Engineer: The site on this DUF4945 domain-containing protein from Flavobacteriaceae mixes greasy strand residues with histidines and charged loops. How does a nanobody cover the hydrophobic parts while still giving the polar groups partners?

Target sequence: MKKYVFYIFIWSLLLCSGCYDDDIITSKPGEPIDPVSNLAANAEGDQVNLSWDLPSAYPENVIEPVSVLIHVSVDGRREGGSITLEDNAVSYTYSPYDPAKTYRFTVKVMAHAEPSEDYQSGLFYSPGSTIEL

Starting nanobody: QVQLVESGGGLVQVGGSLRLSCVVSGSISNSNFMGWYRQAPGKRREMVADITSSGSPFYAGSVKGRFTISRDNAKKTSYLQMNNVKPEDTGVYYCRLAGESQYWGQGTQVTVSS

In silico complex, binder last:
């Protein structure tokens, strides 16, 4: 009897703690950052030349210039740390390139944003665009 | 094995100054962004300042002109110079390293007393 009353009370407290209705505080996040487009990779000797287009528009609270994050996998294994490029970069030359291996490049926009109604300030990422070579 | 260790937090009087440091250890390139975030009780964690790998700074509007972020890539260290502090600057300050992955420090308390 006491044990079941205690469980009921804890259950009620958890429900009351969950009285913050997640639907009530689920304001929409700020608009997402669009991914890069026209991602291309061209091998030249021991190098890969990557190129892309940045989004034509960003959410109003995004601070330009934007940055770009690249990560590389070689034969399915993630290589080292990621690469960050600044100042609205639209290209990167990766080396060393070995044509006997398979390379996967994932490119994301990274941007700072000011506070919005639904978001604190911070660093935000687009979805990745990926190309294999 | 990337670790971030903050130091320099403590008690500071309104209008005073404090300098926070964050040292990054482990195998990681310098191609990353280093930032400082803060969280007061009952509030969301907010960005205070961020600095790109090349040294370009970004600030929240509430601290612009009072705080300065800098980094030393040779020491893998970021600094937050806090000048003219206000009561609203009170909170736990977290160092953050951002690239593909994000790494956070344990936090250091800053308390601004009147």
């Amino acid at each position: 009897m006491k044990k079941y009353v205690f469980y009921i009370f804890i259950w009620s407290l958890l429900l009351c703690s969950g009285c913050y209705d997640d639907d009530i505080i689920t304001s929409k996040p700020g608009e997402p950052i669009d991914p890069v487009s026209n991602l291309a990779a061209n091998a030249e000797g021991d190098q890969v030349n990557l190129s892309w287009d940045l989004p034509s528009a960003y959410p109003e609270n995004v601070i330009e210039p934007v940055s770009v994050l690249i990560h590389v996998s070689v034969d399915g294994r993630r290589e080292g740390g990621s690469i960050t490029l600044e100042d609205n970069a639209v290209s990167y030359t990766y080396s060393p390139y070995d044509p006997a291996k398979t390379y996967r490049f994932t490119v994301k926009v990274m941007a700072h944003a000011e506070p919005s109604e639904d978001y604190q300030s911070g660093l935000f990422y687009s979805p990745g665009s990926t190309i294999e070579l | 094995q990337v670790q971030l260790v903050e130091s320099g937090g403590g008690l500071v009087q309104v209008g005073g100054s404090l300098r926070l440091s964050c040292v990054v250890s482990g195998s990681i390139s310098n191609s990353n962004f280093m930032g400082w975030y803060r969280q007061a009780p009952g509030k969301r964690r907010e960005m205070v300042a961020d600095i790109t790998s090349s040294g370009s700074p970004f600030y929240a509007g509430s601290v612009k002109g009072r705080f300065t972020i800098s980094r030393d890539n040779a020491k893998k260290t970021s600094y937050l110079q806090m000048n003219n502090v206000k009561p609203e600057d009170t909170g736990v300050y977290y160092c953050r390293l951002a690239g593909e992955s994000q790494y956070w420090g344990q936090g250091t308390q800053v308390t601004v007393s009147s």

Analyst: That depends on shape as well as chemistry. Every structure and outcome here is a prediction from modeled complexes, not a measurement. Numbering runs sequentially along each chain, without an antibody scheme.

At the start, the nanobody's CDR1 reaches target Thr84 and a patch around Met110, its CDR2 meets target Glu86 and His112, and its CDR3 lies by target Arg78 and Tyr125. All mutations are in the binder, and each round is compared with the incumbent, the best design so far.

Engineer: What happens with Thr52Val and Ser56Gly, both in CDR2?

Analyst: Predicted affinity falls sharply, and no reliable pose emerges. Binder Thr52 hydrogen-bonds to target Glu86 and rests against it, while Ser56 only grazes it. Valine keeps threonine's shape without its hydroxyl, so it may crowd the carboxylate while offering no bond, though Gly56 could also loosen the loop. The starting design stays.

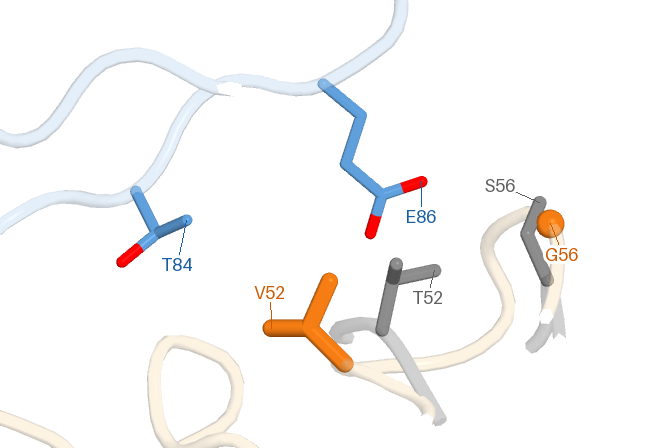
Thr52Val and Ser56Gly near target Thr84 and Glu86, with old side chains gray, new ones orange and target residues blue. Dashes in these pictures mark polar contacts in a single prediction; the description keeps to bonds found in a majority of the models.

Engineer: And Phe58His in CDR2 with Arg96Trp in CDR3?

Analyst: Predicted affinity decreases greatly, with no trustworthy pose, so both are dropped. Binder Phe58 lies against target Ile63 and His112, and Arg96 against target Leu123. A smaller, polar histidine may cover its patch poorly, or the rigid tryptophan may not fit.

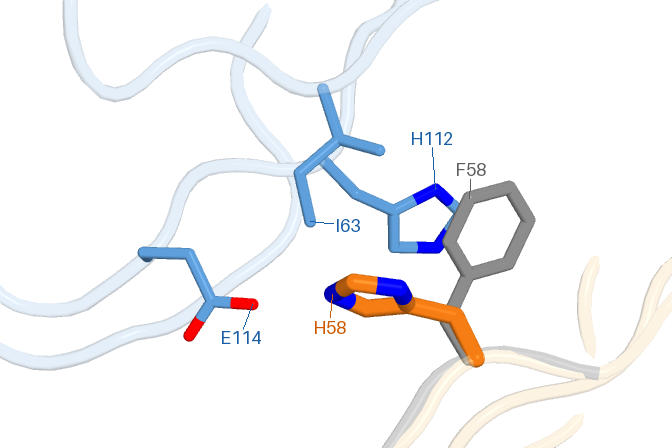
Phe58His laid onto the earlier pose, with target Ile63, His112 and Glu114.

Engineer: What about Phe33Tyr in CDR1 and Ala98Gly in CDR3?

Analyst: Predicted affinity falls, and the incumbent stands. Binder Tyr33 keeps phenylalanine's contacts with target Met110, His112 and Leu123 and hydrogen-bonds to Ser67, but leaves Thr84. Gly98 loses alanine's faint contacts. The pose shifts, and binder Ser31 loses its bonds to target Thr84, so accommodating the hydroxyl may cost more than it returns.

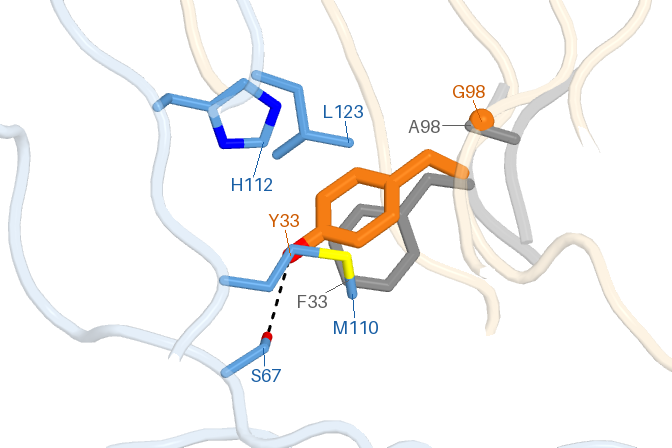
Phe33Tyr and Ala98Gly, the old binder laid onto the new pose, with target Ser67, Met110, His112 and Leu123.

Engineer: How do Ser31Ile in CDR1 and Thr52Ser fare?

Analyst: Predicted affinity rises, and this becomes the incumbent. Binder Ile31 gives up serine's bonds to target Thr84, but neighboring Asn32 now bonds there. Ser52 keeps the hydrogen bond to target Glu86 with less bulk, and the backbone of binder Gly61 gains one to target Glu114. Other backbone bonds are lost, and neither mutation can be credited alone.

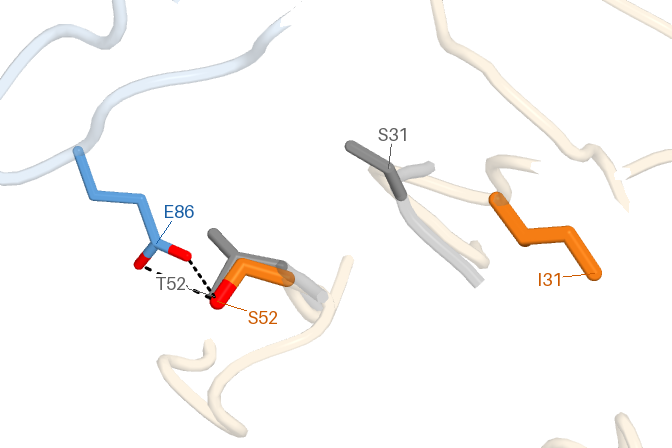
Ser31Ile and Thr52Ser, the old binder laid onto the new pose, with target Glu86.

Engineer: What comes of Ser52Gly with Ser101Arg in CDR3?

Analyst: Predicted affinity increases, and both are carried forward. Binder Gly52 loses the hydroxyl bond to target Glu86, but the backbones of Ser53 and Ser54 now bond to that residue. Removing the side chain plausibly lets the loop close around the carboxylate. Binder Arg101 has no lasting contact, where serine brushed target Tyr125.

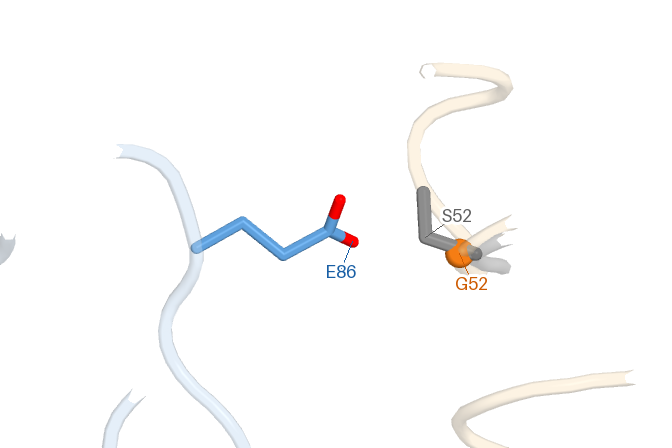
Ser52Gly beside target Glu86.

Engineer: And Asp50Ser in CDR2 with Gly99Thr in CDR3?

Analyst: Predicted affinity falls steeply, without a dependable pose, and neither is kept. Binder Asp50 sits against target His112 and hydrogen-bonds to it, which a shorter, uncharged serine may fail to do. Branched threonine could also disturb the backbone bond from binder position 99 to target Tyr125.

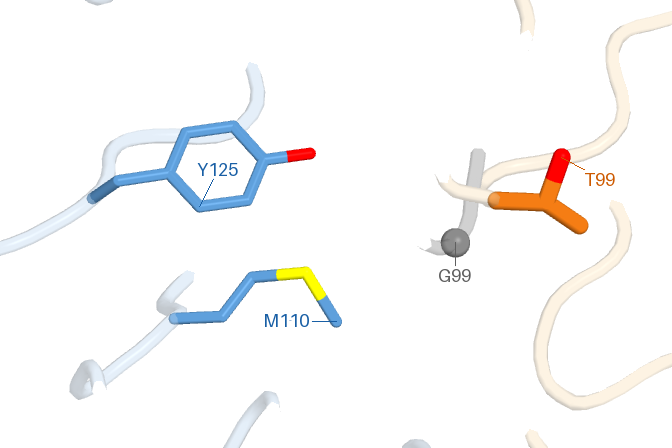
Gly99Thr with target Met110 and Tyr125.

Engineer: What about Ser29Gly and Phe33Leu, both in CDR1?

Analyst: There is a large decrease in predicted affinity, and the pose is uncertain, so the incumbent holds. Binder Ser29 has no stable contact, whereas Phe33 spans target Ser67, Met110, His112 and Leu123. Leucine is hydrophobic but lacks the broad, flat face, which makes it the likelier cause.

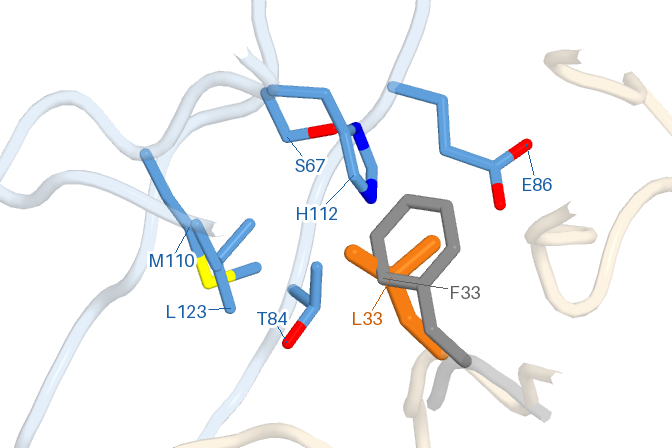
Phe33Leu with target Ser67, Thr84, Glu86, Met110, His112 and Leu123.

Engineer: How does CDR3 take Gly99Tyr and Glu100Asp?

Analyst: Predicted affinity falls a long way, and both are discarded. Binder Glu100 forms a salt bridge with target Arg78 and hydrogen-bonds to His71, but Asp100 holds neither. The charge is the same, so reach may matter. Binder Tyr99 also loses the backbone bond to target Tyr125 and only skims Ser82.

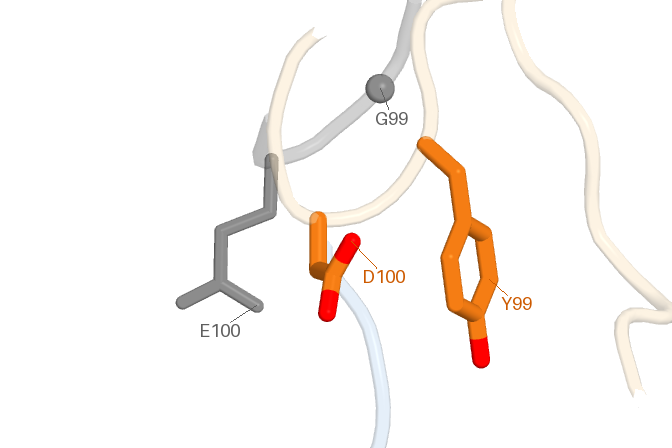
Gly99Tyr and Glu100Asp, the old binder laid onto the new pose, with no target residue close enough to draw.

Engineer: And Asn30Tyr in CDR1 with Glu100Tyr?

Analyst: Predicted affinity decreases sharply, leaving the incumbent in place. Binder Tyr100 lies against target His71, Arg78 and Ser82, but cannot form the salt bridge. Tyr30 trades a bond to the backbone of target Ser82 for contact with Gly81, and binder Tyr37 loses its bond to target Leu123. Aromatic contact apparently fails to repay the polar losses.

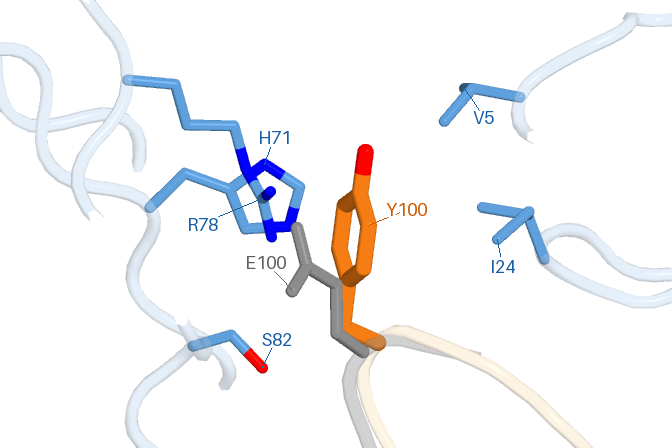
Glu100Tyr, the old binder laid onto the new pose, with target His71, Arg78 and Ser82 among the residues drawn.

Engineer: What do Ser54Ala and Phe58Thr do in CDR2?

Analyst: Predicted affinity falls heavily, no credible pose is found, and neither is kept. Alanine removes the hydroxyl with which binder Ser54 bonds to target Glu86. Threonine is probably too small to replace the ring across target Ile63, Pro65 and His112. Either loss could be responsible.

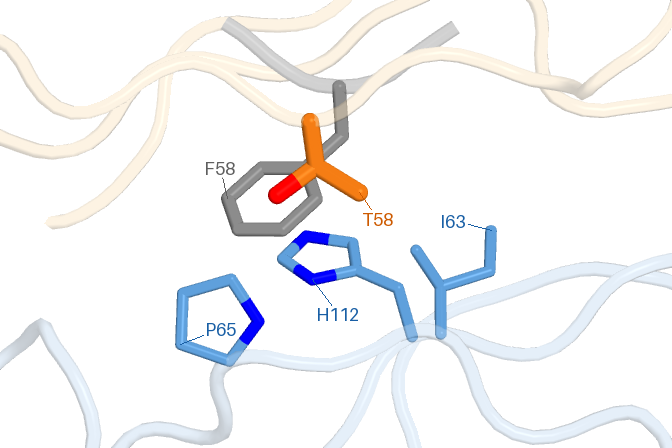
Phe58Thr with target Ile63, Pro65 and His112.

Engineer: What about Gly99Ser and Glu100Ile?

Analyst: The decrease in predicted affinity is large, so the incumbent stays. Binder Ile100 still touches target His71 and Arg78, but without the hydrogen bond or salt bridge, and Ser99 loses the backbone bond to target Tyr125. New contacts in CDR1 and CDR2 do not appear to compensate.

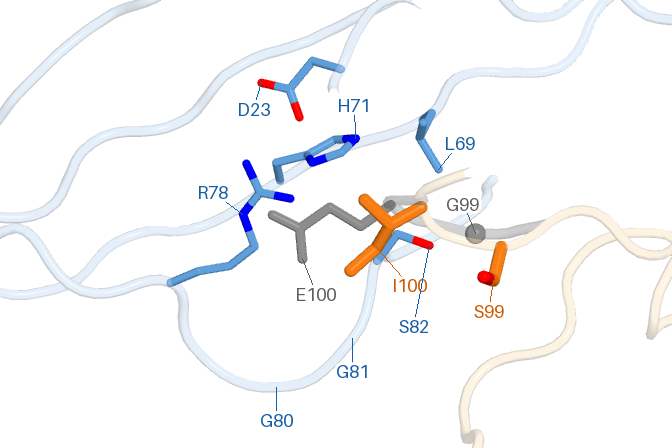
Gly99Ser and Glu100Ile with nearby target residues, including Leu69, His71, Arg78 and Ser82.

Engineer: And Ile31Gly with Gly99Asn?

Analyst: Predicted affinity rises, giving a new incumbent. Where isoleucine had no lasting contact, binder Gly31 bonds through its backbone to target Thr84, while Asn32 lets go of it. Asn99 preserves the backbone bond to target Tyr125. Binder Phe33 adds contact with target Glu86, and Glu100 with target Ser82. Glycine may let CDR1 settle closer, though the mutations arrive together.

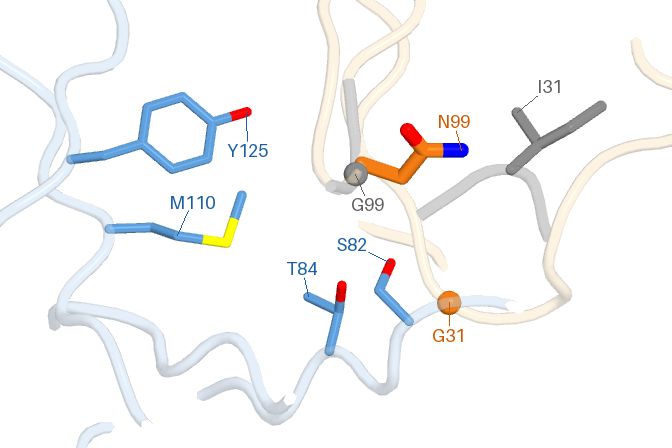
Ile31Gly and Gly99Asn with target Ser82, Thr84, Met110 and Tyr125.

Engineer: How do Ser56Ala and Arg101Thr compare?

Analyst: Predicted affinity is essentially unchanged, and the incumbent remains. Old and new side chains alike only brush the target, at Glu86 for binder position 56 and Tyr125 for position 101. Both seem peripheral, which suggests Gly52 mattered more than Arg101 in their shared round.

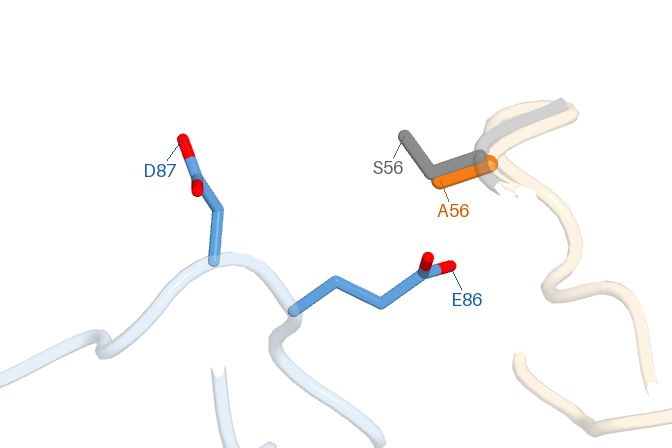
Ser56Ala with target Glu86 and Asp87.

Engineer: What happens with Ser54Arg and Phe58Leu?

Analyst: Predicted affinity decreases steeply, and both are dropped. Binder Arg54 keeps the backbone bond to target Glu86 but loses the side-chain bond, and forms no salt bridge despite its charge. Leu58 reaches target His112 but leaves Ile63 and Pro65. Contacts with target Gly122, Leu123 and Tyr125 also go, suggesting the disturbance spreads beyond CDR2.

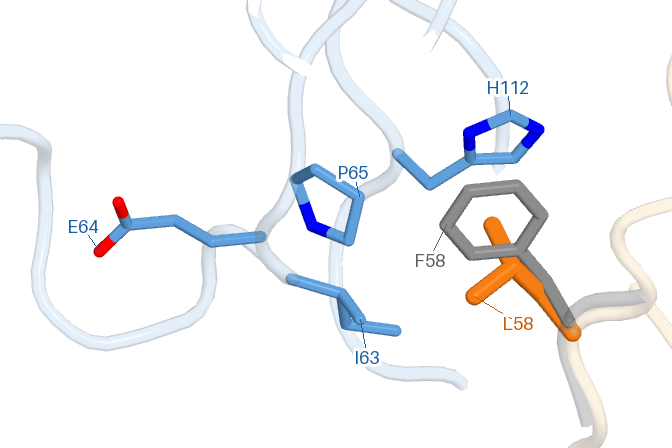
Phe58Leu with target Ile63, Glu64, Pro65 and His112.

Engineer: And Tyr59Phe in CDR2 with Asn99Ala?

Analyst: Predicted affinity holds about level, so the incumbent is retained. Either ring at binder position 59 only grazes target Ile63 and Glu114. Ala99 keeps the backbone bond to target Tyr125, so asparagine's amide looks dispensable, which points toward Gly31 for the earlier gain.

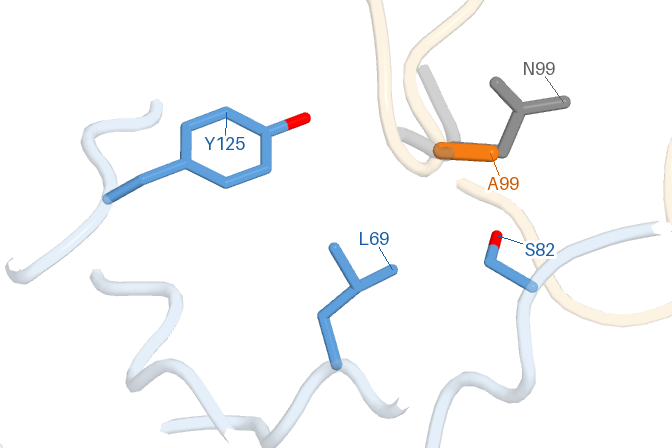
Asn99Ala with target Leu69, Ser82 and Tyr125.

Engineer: What about Phe58Tyr with Tyr103Pro in CDR3?

Analyst: Predicted affinity falls sharply, and neither is adopted. Binder Tyr58 keeps target Ile63 and His112 but loses Pro65. The pose shifts, parting binder Phe33 and Tyr37 from target Leu123. Position 103 has no stable contact before or after, yet proline could distort the backbone, so the added hydroxyl cannot be singled out.

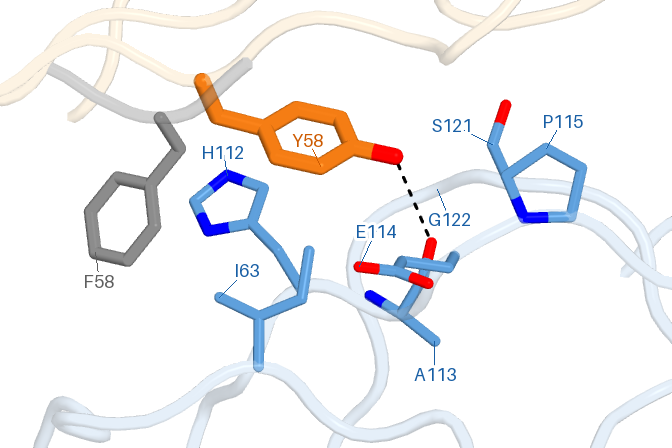
Phe58Tyr with nearby target residues, including Ile63, His112 and Glu114.

Engineer: How do Phe33Asn and Glu100Arg fare?

Analyst: Predicted affinity decreases greatly, with no reliable pose, and the incumbent stands. Asparagine puts a small polar group where the binder's ring covered target Met110 and Leu123. Arginine replaces the acidic partner of target Arg78 with a like charge, which would be expected to repel.

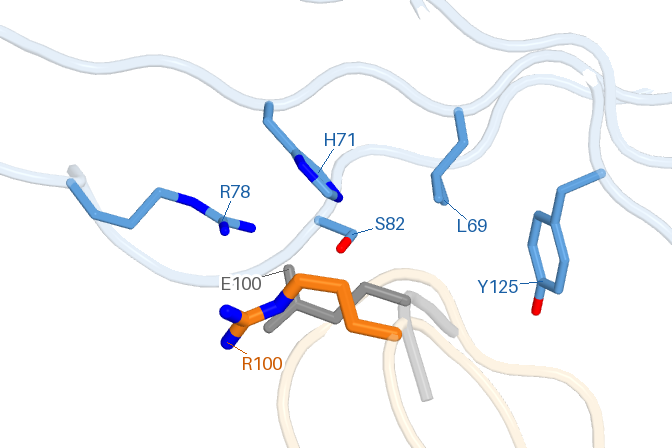
Glu100Arg with target Leu69, His71, Arg78, Ser82 and Tyr125.

Engineer: And Glu100Ser with Gln102Pro in CDR3?

Analyst: Predicted affinity falls far, so both are rejected. Binder Ser100 only skims target His71, Arg78 and Ser82, and the salt bridge is gone. Gln102 bonds to the backbone of target Leu123 and leans on Tyr125, whereas proline does neither and merely brushes target Asp23.

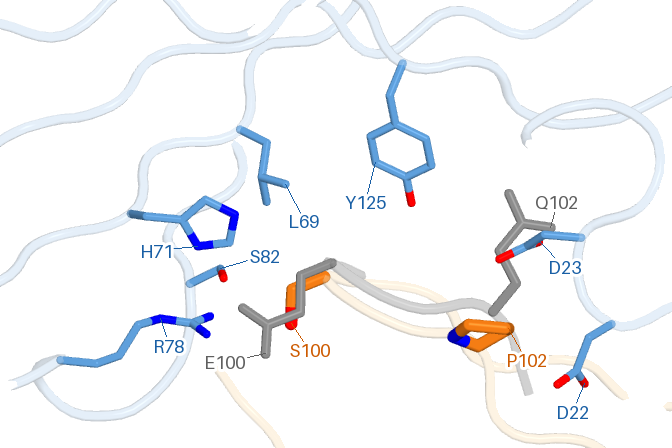
Glu100Ser and Gln102Pro with nearby target residues, including Asp23, His71, Arg78 and Tyr125.

Engineer: Which design comes out best overall?

Analyst: The one from the Ile31Gly and Gly99Asn round. Relative to the start it carries Ser31Gly, Thr52Gly, Gly99Asn and Ser101Arg. Its predicted affinity is far higher, and its interface is modeled with confidence.

Final nanobody: QVQLVESGGGLVQVGGSLRLSCVVSGSISNGNFMGWYRQAPGKRREMVADIGSSGSPFYAGSVKGRFTISRDNAKKTSYLQMNNVKPEDTGVYYCRLANERQYWGQGTQVTVSS

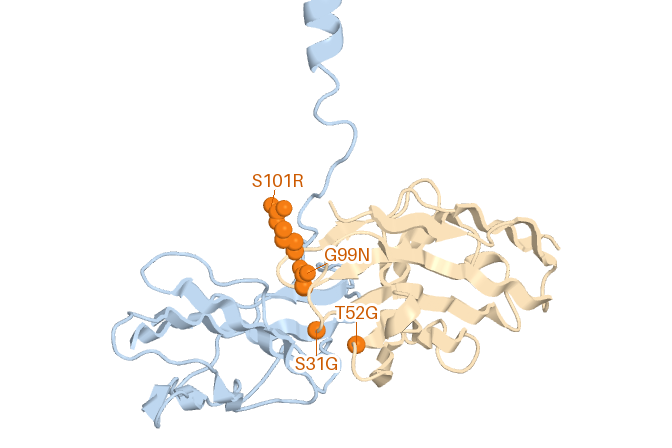
The whole final complex, with the target pale blue, the binder pale orange and side chains that differ from the start as orange spheres.

Engineer: So what does this target want from a binder?

Analyst: The predictions favor phenylalanine at binder position 33, over target Met110, His112 and Leu123, and at 58, over target Ile63, Pro65 and His112. They favor glutamate at binder position 100, with the charge and length to pair with target Arg78. Binder Asp50 bonding to target His112 and Gln102 bonding to target Leu123 also look worth keeping, as do the contacts of framework Tyr37 and Met47 along target Ser121 to Leu123.

Near target Thr84 and Glu86, they favor glycine at binder positions 31 and 52, apparently letting the backbone make the hydrogen bonds, assisted by the Ser54 hydroxyl. Binder position 99 accepts glycine, asparagine or alanine with its backbone bond to target Tyr125 intact, while 56, 59 and 101 tolerate the swaps seen in the level rounds.

They disfavor shrinking either phenylalanine or making it more polar, shortening, neutralizing or reversing the acid at 100, and putting proline late in CDR3. Since mutations come in pairs, each preference is an inference, firmest at 33, 58 and 100, where several different replacements all accompany lower predicted affinity.